# Nanobody variants against a bacterial monooxygenase

The target was a bacterial monooxygenase: MTEGPTLLIFDFPARPPGGPEQVAALRALAKDIAAEPGLLWKIWTESAEEKRAGGVYLFRSRAAAEAYHARHAARLAKAGITEIEATYRDVNETLSRVTRAPLG

The starting design was a nanobody (VHH): EVQLVESGGGVVQPGGSLRLSCAASGFTVSDAIMYWYRQAAGIERELIARINEEGSTYYVDSVKGRFTISRDNSENTMYLQMNSLRAEDTGLYYCAALVFFLEKGLPVTYWGQGTLVTVSS

In silico complex, binder last:
């Protein structure tokens, strides 16, 4: 059981926002995600060419990442996105700090 | 059709209390992220409180300890209990919901019409 920092990588099919209202909704979601317990940071990822969106998240713990994973996957499922690729990785803290990773 | 209808605004003396309600239809309040925003004259709307799908709450510092966001799933209604009201709390209060619907794969924000709170002696 790992209690150290956990990287969560999400990738899923998504269309670009349809206009300013959907852009504003994504900003509101980003503010809510920024308050997620245990989240250190999220890099929002996208590929317009492949019609994919996602994120790379660093959480303080596996448990925090798993709680977020369940909540965010449920949100996406309600929006019709069920093909989510989610990958978990432990962080090699020693090597990551040598390359100045922002681990908190 | 999604609708959010605020009620409970009014005129109150400093130190007083009000409870705002936001009745929702077209979605279940426990399936959305729900917010209260406030807009004072000449200022952009500001977030003051949020409750997520699991009931986790957030408050800005200026209302923390005085305001309480809650919801009643059986009434499909969100509330804002406002205590120890101050003149600076005067403004138009909006509820908002961030809802994930099947149609576009993206969230949509819905807004109520606002309810006016005036704190004056």
């Amino acid at each position: 059981m790992t209690e150290g920092p956990t990287l969560l990588i999400f990738d899923f099919p998504a269309r670009p926002p349809g206009g300013p209202e959907q852009v504003a909704a994504l900003r509101a979601l980003a503010k809510d995600i920024a308050a997620e317990p245990g989240l250190l940071w999220k890099i929002w990822t996208e590929s317009a060419e492949e019609k994919r969106a996602g994120g790379v998240y660093l959480f303080r713990s596996r448990a925090a990442a798993e709680a977020y994973h369940a909540r965010h996957a449920a949100r996406l499922a309600k929006a019709g996105i069920t093909e989510i690729e989610a990958t978990y990785r432990d962080v090699n803290e020693t090597l990551s700090r040598v390359t100045r990773a922002p681990l908190g | 059709e999604v609708q959010l209808v605020e009620s409970g605004g009014g005129v109150v003396q400093p130190g007083g209390s009000l409870r705002l309600s936001c009745a929702a239809s077209g979605f279940t309040v426990s399936d959305a992220i729900m917010y209260w925003y406030r807009q004072a004259a000449g200022i952009e709307r500001e977030l003051i409180a949020r409750i997520n799908e699991e009931g986790s709450t957030y408050y800005v510092d200026s209302v923390k300890g005085r305001f309480t966001i809650s919801r009643d799933n059986s009434e499909n209604t969100m509330y804002l209990q406002m205590n120890s009201l101050r003149a600076e709390d005067t403004g138009l209060y909006y509820c908002a919901a961030l809802v994930f619907f099947l149609e576009k794969g993206l969230p949509v924000t819905y807004w109520g019409q606002g309810t006016l709170v005036t704190v004056s002696s």

Every structure and binding outcome here came from computation, with nothing measured. The starting design had no reliably predicted position on the target. Each variant was made from the best design so far, the incumbent, and compared with it. Numbering runs sequentially along each chain rather than by an antibody scheme, and residues belong to the binder unless identified as the target's.

## 1. E53->Q

If I had to sum up the prediction for E53->Q in a word, it would be worse. This CDR2 mutation removed a negative charge while keeping nearly the same shape. Neither design could be placed reliably, so no contact explained the drop.

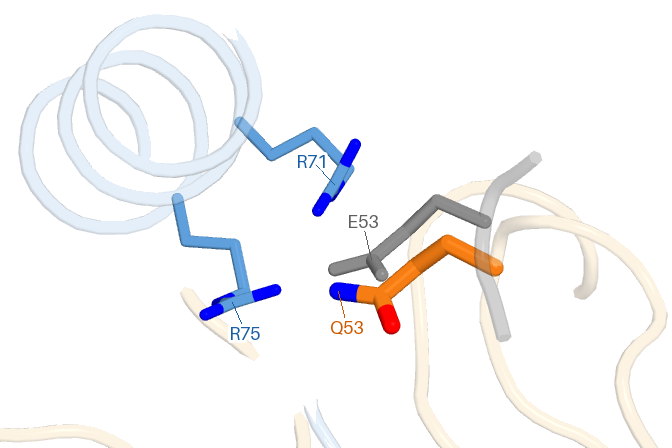
E53->Q beside target R71 and R75, with the old side chain gray, the new one orange and target residues blue. These views use one predicted model apiece and draw its polar contacts as dashes; the description keeps to bonds found in a majority of the models.

## 2. D31->N and E53->V

The predicted binding change for D31->N with E53->V was a decrease. CDR1 and CDR2 each lost an acid, and the pose remained uncertain. The effects of the two mutations could not be separated.

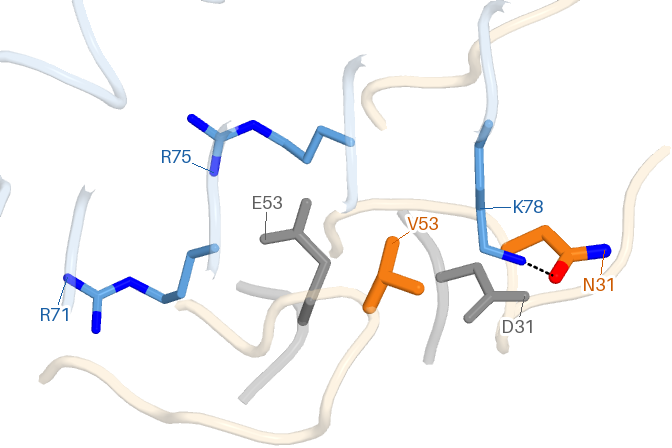
E53->V and D31->N with target R71, R75 and K78.

## 3. L98->Y

Predicted binding after L98->Y appeared reduced. A branched aliphatic side chain in CDR3 became a larger aromatic one, again without a dependable pose to interpret. The starting design remained the incumbent.

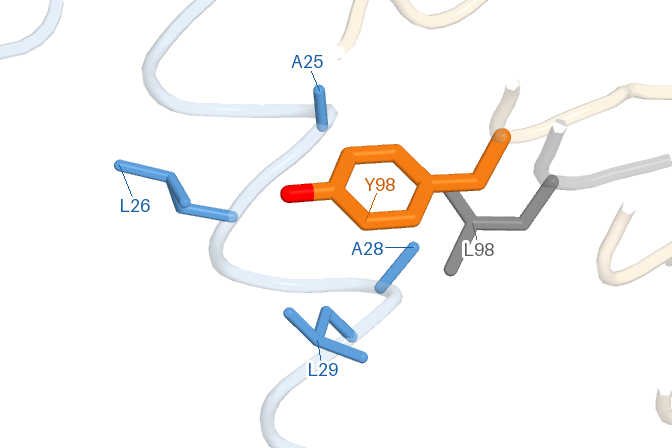
L98->Y with target A25, L26, A28 and L29.

## 4. F101->S

In a word, the prediction for F101->S was better. The nanobody now took a confident pose, with S101 in CDR3 only grazing target K78 and A79. Since serine made so little contact, the gain may have come from removing a bulky ring that hindered the loop's approach. This design became the incumbent.

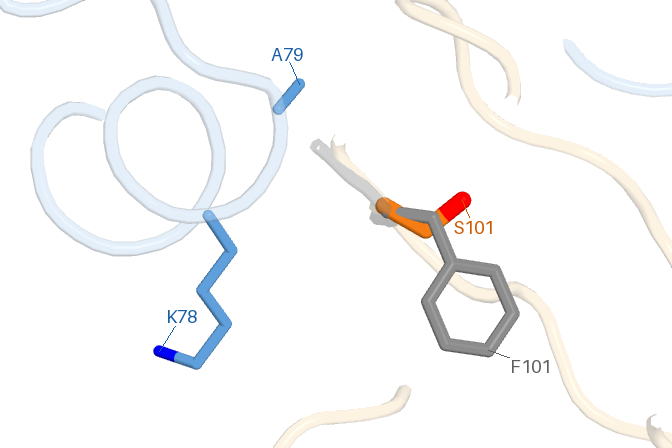
F101->S with target K78 and A79.

## 5. I33->Q

The computed binding change for I33->Q was a large decrease. In CDR1, I33 had rested against target D32 and R75, whereas the glutamine variant could not be placed reliably. Charged side chains also have nonpolar carbon stems, which probably suited compact isoleucine better than a flexible amide.

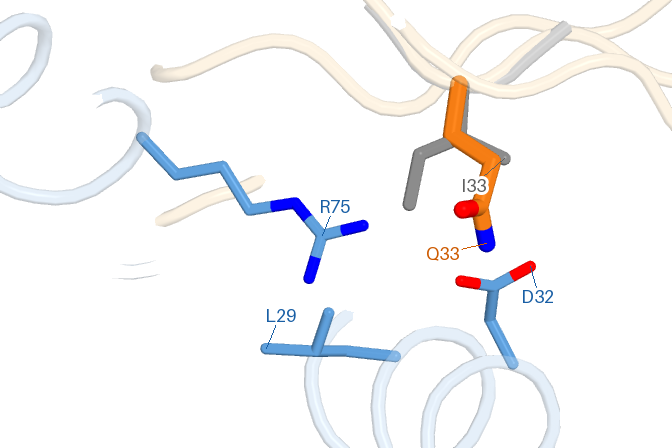
I33->Q laid onto the earlier design's pose, with target L29, D32 and R75.

## 6. L106->W

Modelled binding after L106->W seemed about unchanged. This CDR3 leucine had packed against target P17 and Q22, and tryptophan kept target Q22 while trading P17 for G18. The position apparently had room for a large ring but little use for it. L106 stayed.

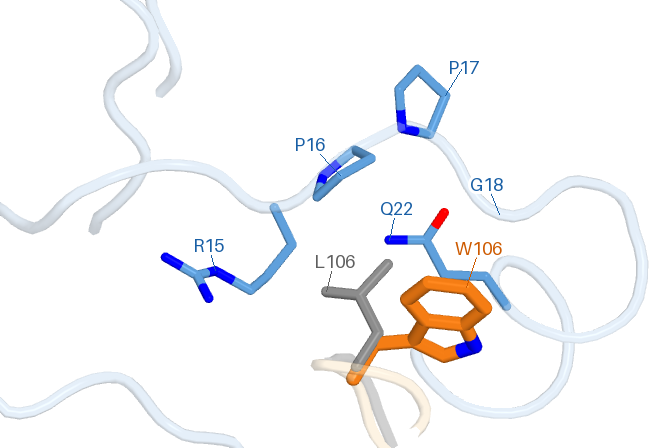
L106->W with target P17, G18 and Q22.

## 7. N52->D and F100->G

Put briefly, N52->D with F100->G was predicted to be far worse. N52 in CDR2 had only brushed target R71, while F100 in CDR3 had lain against target L29 and R75. The variant had no dependable pose. Glycine removed a broad packing surface and may have loosened the loop, though the added charge at 52 could also have contributed.

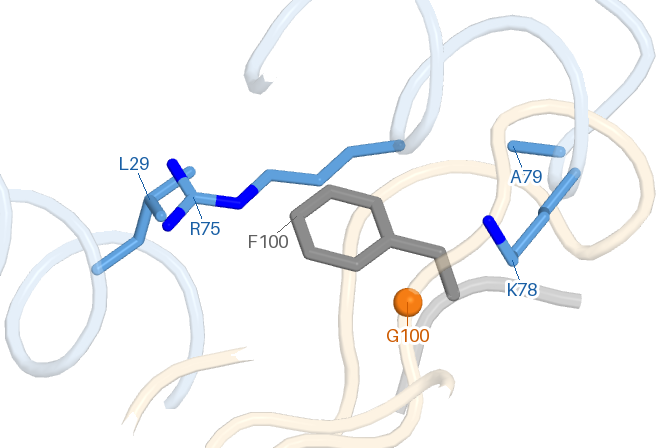
F100->G laid onto the earlier design's pose, with target L29, R75, K78 and A79.

## 8. L102->M

The predicted binding change for L102->M was essentially none. Both CDR3 residues made a backbone-to-backbone hydrogen bond with target K78, an interaction that does not use the side chain. Methionine added packing against target A79 and G80 without evident benefit, and L102 was retained.

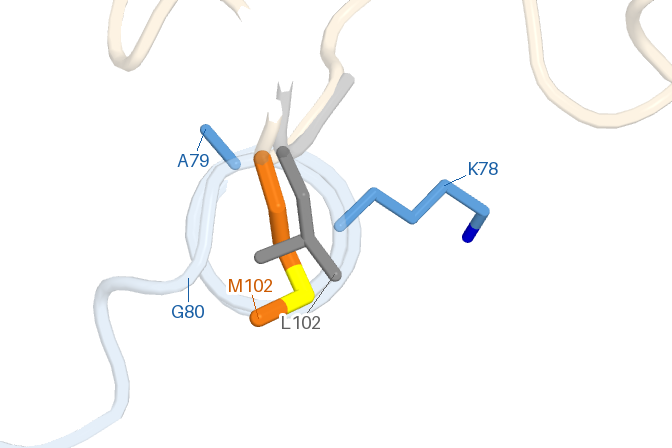
L102->M with target K78, A79 and G80.

## 9. Y35->S and E54->D

Expected binding after Y35->S with E54->D was greatly reduced. Y35 in CDR1 had lightly touched target A28 and D32, and E54 in CDR2 had formed a salt bridge with target R71. With both side chains shortened, the pose became uncertain. Lost aromatic bulk, the acid's shorter reach or both could have been responsible.

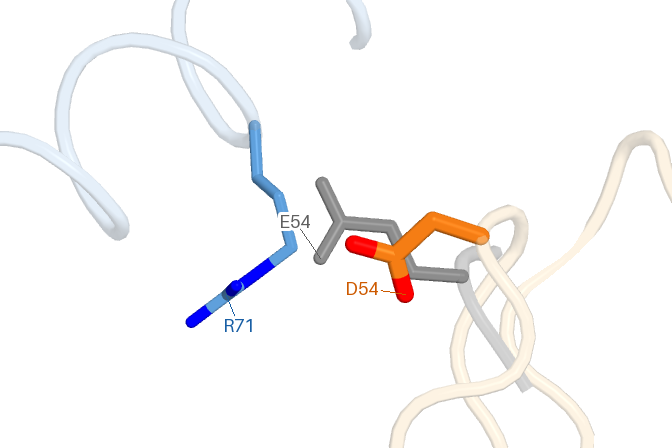
E54->D with target R71.

## 10. T109->L

If I had to sum up the prediction for T109->L, it would be far better. Threonine in CDR3 had scarcely reached target A25 and A28, and leucine packed against both. These alanines lie about one helical turn apart, offering a low, nonpolar surface that a longer hydrophobic side chain could plausibly cover.

Elsewhere, Y35 gained packing against target A28 and a hydrogen bond to its backbone. D31 exchanged packing for a hydrogen bond from its own backbone to target K78, and L106 lost contact with target P17. The new incumbent carried S101 and L109.

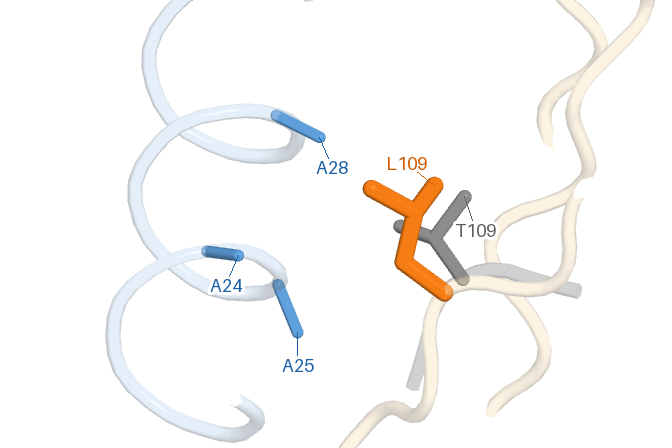
T109->L with target A24, A25 and A28.

## 11. G105->L

The modelled binding change for G105->L was a large decrease. Glycine in CDR3 had skimmed target A79 and I81. Leucine packed against target P13, A14, R15 and I81 and made a backbone-to-backbone hydrogen bond with target R15. D31, E54 and F100 also gained packing against target K78, R71 and H72, respectively.

However, the backbone hydrogen bonds from D31 and L102 to target K78 disappeared, as did E53's packing against target R75. The new contacts may have drawn the binder away from more valuable ones.

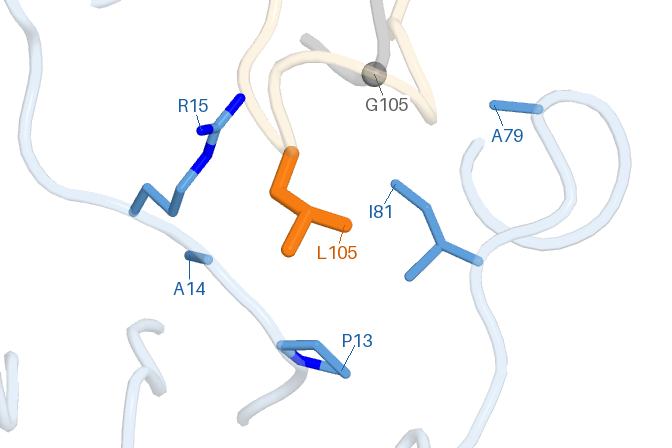
G105->L with target P13, A14, R15, A79 and I81.

## 12. L109->F

In short, the prediction for L109->F was far worse. Phenylalanine still lay against target A25 and A28, but Y35 lost its packing and hydrogen bond with target A28. D31 reverted from hydrogen bonding to packing with target K78. The rigid ring probably fitted the helix less closely than leucine, unsettling other contacts.

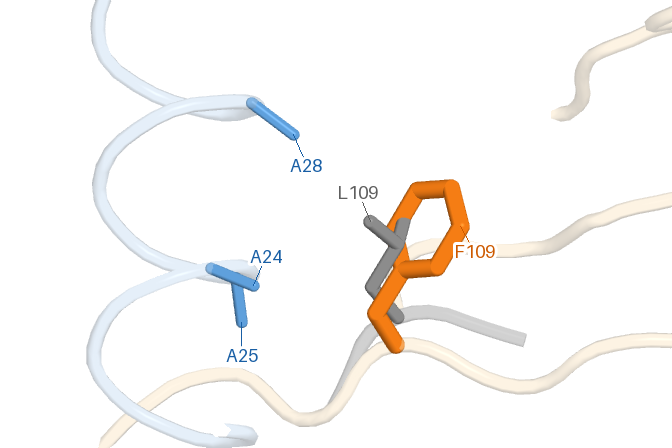
L109->F with target A24, A25 and A28.

## 13. L98->F

Computed binding after L98->F was sharply reduced. Leucine had nestled against target A25 and L29, and phenylalanine left no trustworthy pose. Taken with the earlier tyrosine result, this suggested a space too tight for an aromatic ring, with or without a hydroxyl.

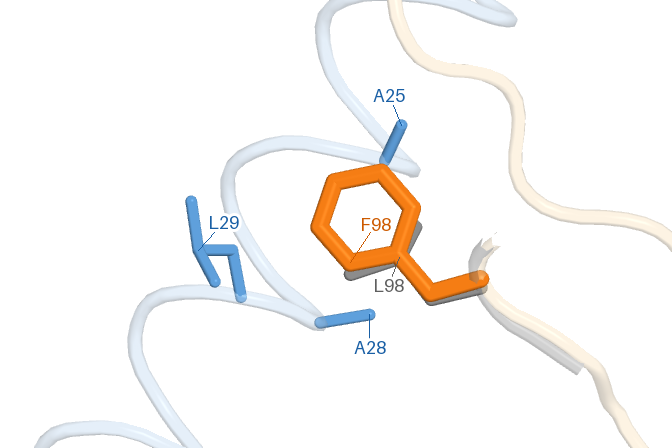
L98->F with target A25, A28 and L29.

## 14. Y35->F and L106->R

My one-word summary of the prediction for Y35->F with L106->R was better. F35 kept the packing against target A28 but, lacking a hydroxyl, gave up the hydrogen bond to its backbone. R106 lay against target Q22 as leucine had, and L109 gained contact with target A24.

Phenylalanine may have spared the cost of burying a polar group, or arginine may have suited its polar neighbour. Neither mutation was tested alone, and both were carried into the new incumbent.

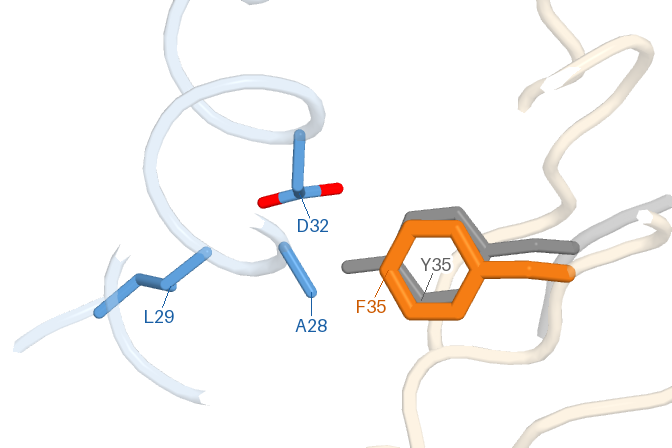
Y35->F with target A28, L29 and D32.

## 15. D31->E

The expected binding change for D31->E was negligible. In this incumbent, D31 formed a salt bridge with target K78, which the longer glutamate hardly touched. That bridge therefore seemed to contribute little, perhaps because water competed for the charges. D31 stayed.

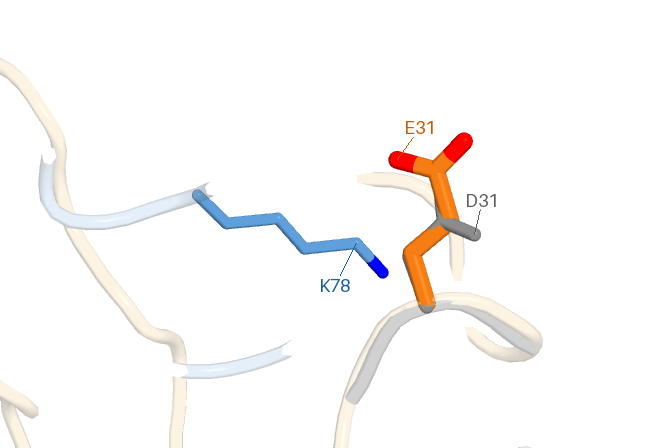
D31->E with target K78.

## 16. L98->Y

Predicted binding after L98->Y, this time made in the current incumbent, was greatly reduced. Leucine's packing against target A25 and L29 gave way to an uncertain pose. As with phenylalanine, crowding against the helix was a likely cause.

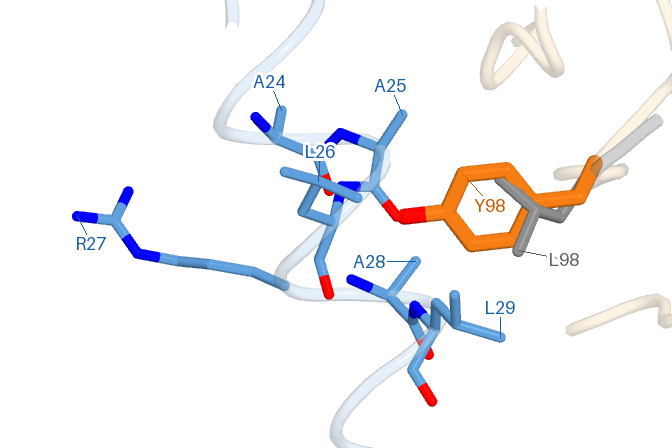
L98->Y laid onto the earlier design's pose, with target residues A24 through L29.

## 17. D31->E and E54->D

Summed up, the prediction for D31->E with E54->D was far worse. E31 again gave up the salt bridge with target K78, while D54 kept the one with target R71. R50 exchanged its hydrogen bond to the backbone of target D32 for packing, and F100 lost contact with target A79.

Because D31->E alone had been neutral, the loss pointed to E54->D, by itself or in combination. The shorter acid may have held its bridge only by pulling CDR2 out of position.

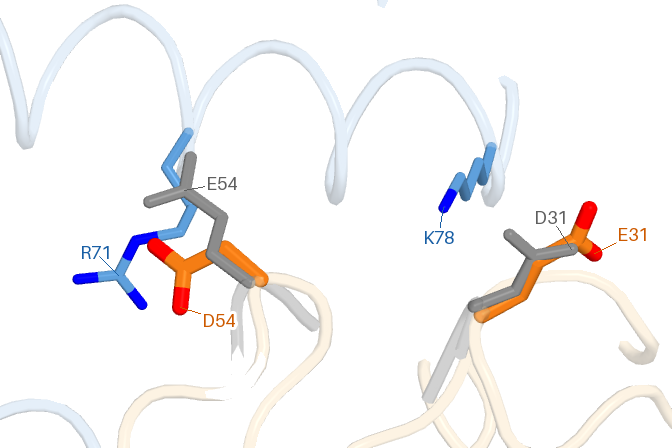
E54->D and D31->E with target R71 and K78.

## 18. E53->Y and L98->Y

The computed binding change for E53->Y with L98->Y was a large decrease. E53 had provided packing and a salt bridge with target R75, and L98 had sat against target A25 and L29. The variant could not be placed with confidence. L98->Y had been very damaging alone, so the cost of replacing the acid remained unknown.

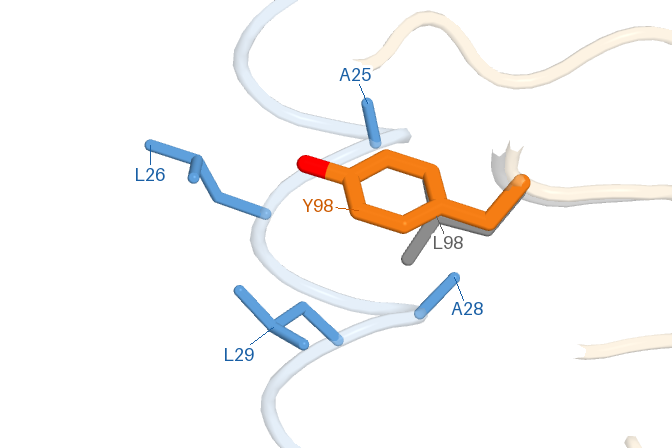
L98->Y laid onto the earlier design's pose, with target A25, L26, A28 and L29.

## 19. G105->R

Modelled binding after G105->R appeared unchanged. Like glycine, arginine made only glancing contact with target A79 and I81, and it also brushed target G80. Size alone therefore could not explain leucine's penalty here. Flexible, charged arginine may have stayed in water, whereas leucine settled onto the target and shifted the loop. G105 was retained.

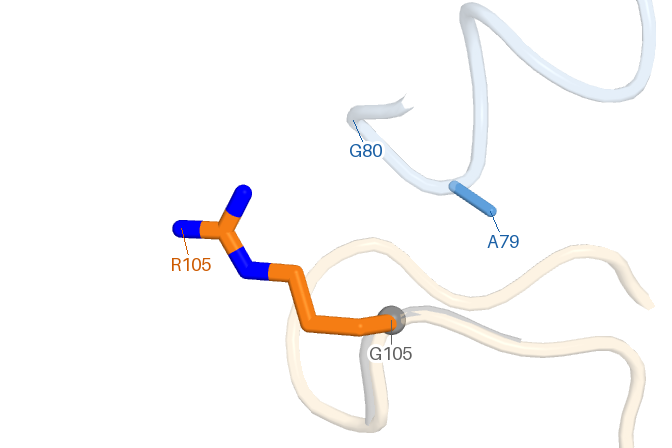
G105->R with target A79 and G80.

## The resulting design

The best overall was design 14: EVQLVESGGGVVQPGGSLRLSCAASGFTVSDAIMFWYRQAAGIERELIARINEEGSTYYVDSVKGRFTISRDNSENTMYLQMNSLRAEDTGLYYCAALVFSLEKGRPVLYWGQGTLVTVSS

It carried Y35->F, F101->S, L106->R and T109->L. Its predicted binding was far better than the starting design's, with a confidently modelled interface lying mainly on the target's helices.

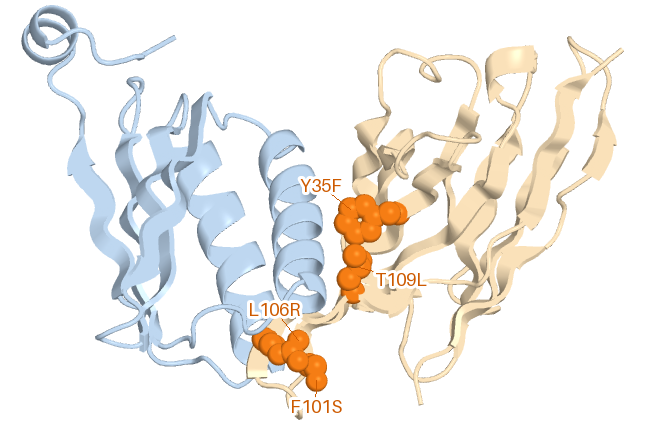
The whole final complex, with the target pale blue, the binder pale orange and the side chains that differ from the start as orange spheres.

## What this target wants from a binder

The predictions favored closely fitted hydrophobic side chains over target A24, A25, A28 and L29. Leucine did best at both 98 and 109, with F35 and F100 covering the same helix. I33 spanned target D32 and R75, while framework L47 and CDR2 Y58 extended the packing to target K31 and A35.

Around that patch, the favored design matched charges: R50 with target D32, E53 with target R75, and E54 with target R71, where glutamate's reach appeared to matter. The bridge from D31 to target K78 seemed dispensable. In CDR3, small serine was preferred to phenylalanine at 101, leucine and methionine both preserved the backbone hydrogen bond at 102, and 106 accepted varied side chains.

The predictions argued against aromatic rings at 98 and 109, glutamine at 33 or 53, and leucine at 105. Evidence from paired mutations also cautioned against shortening E54 or stripping the ring from F100. Added contacts were no guarantee of better predicted binding, especially when they displaced existing hydrogen bonds.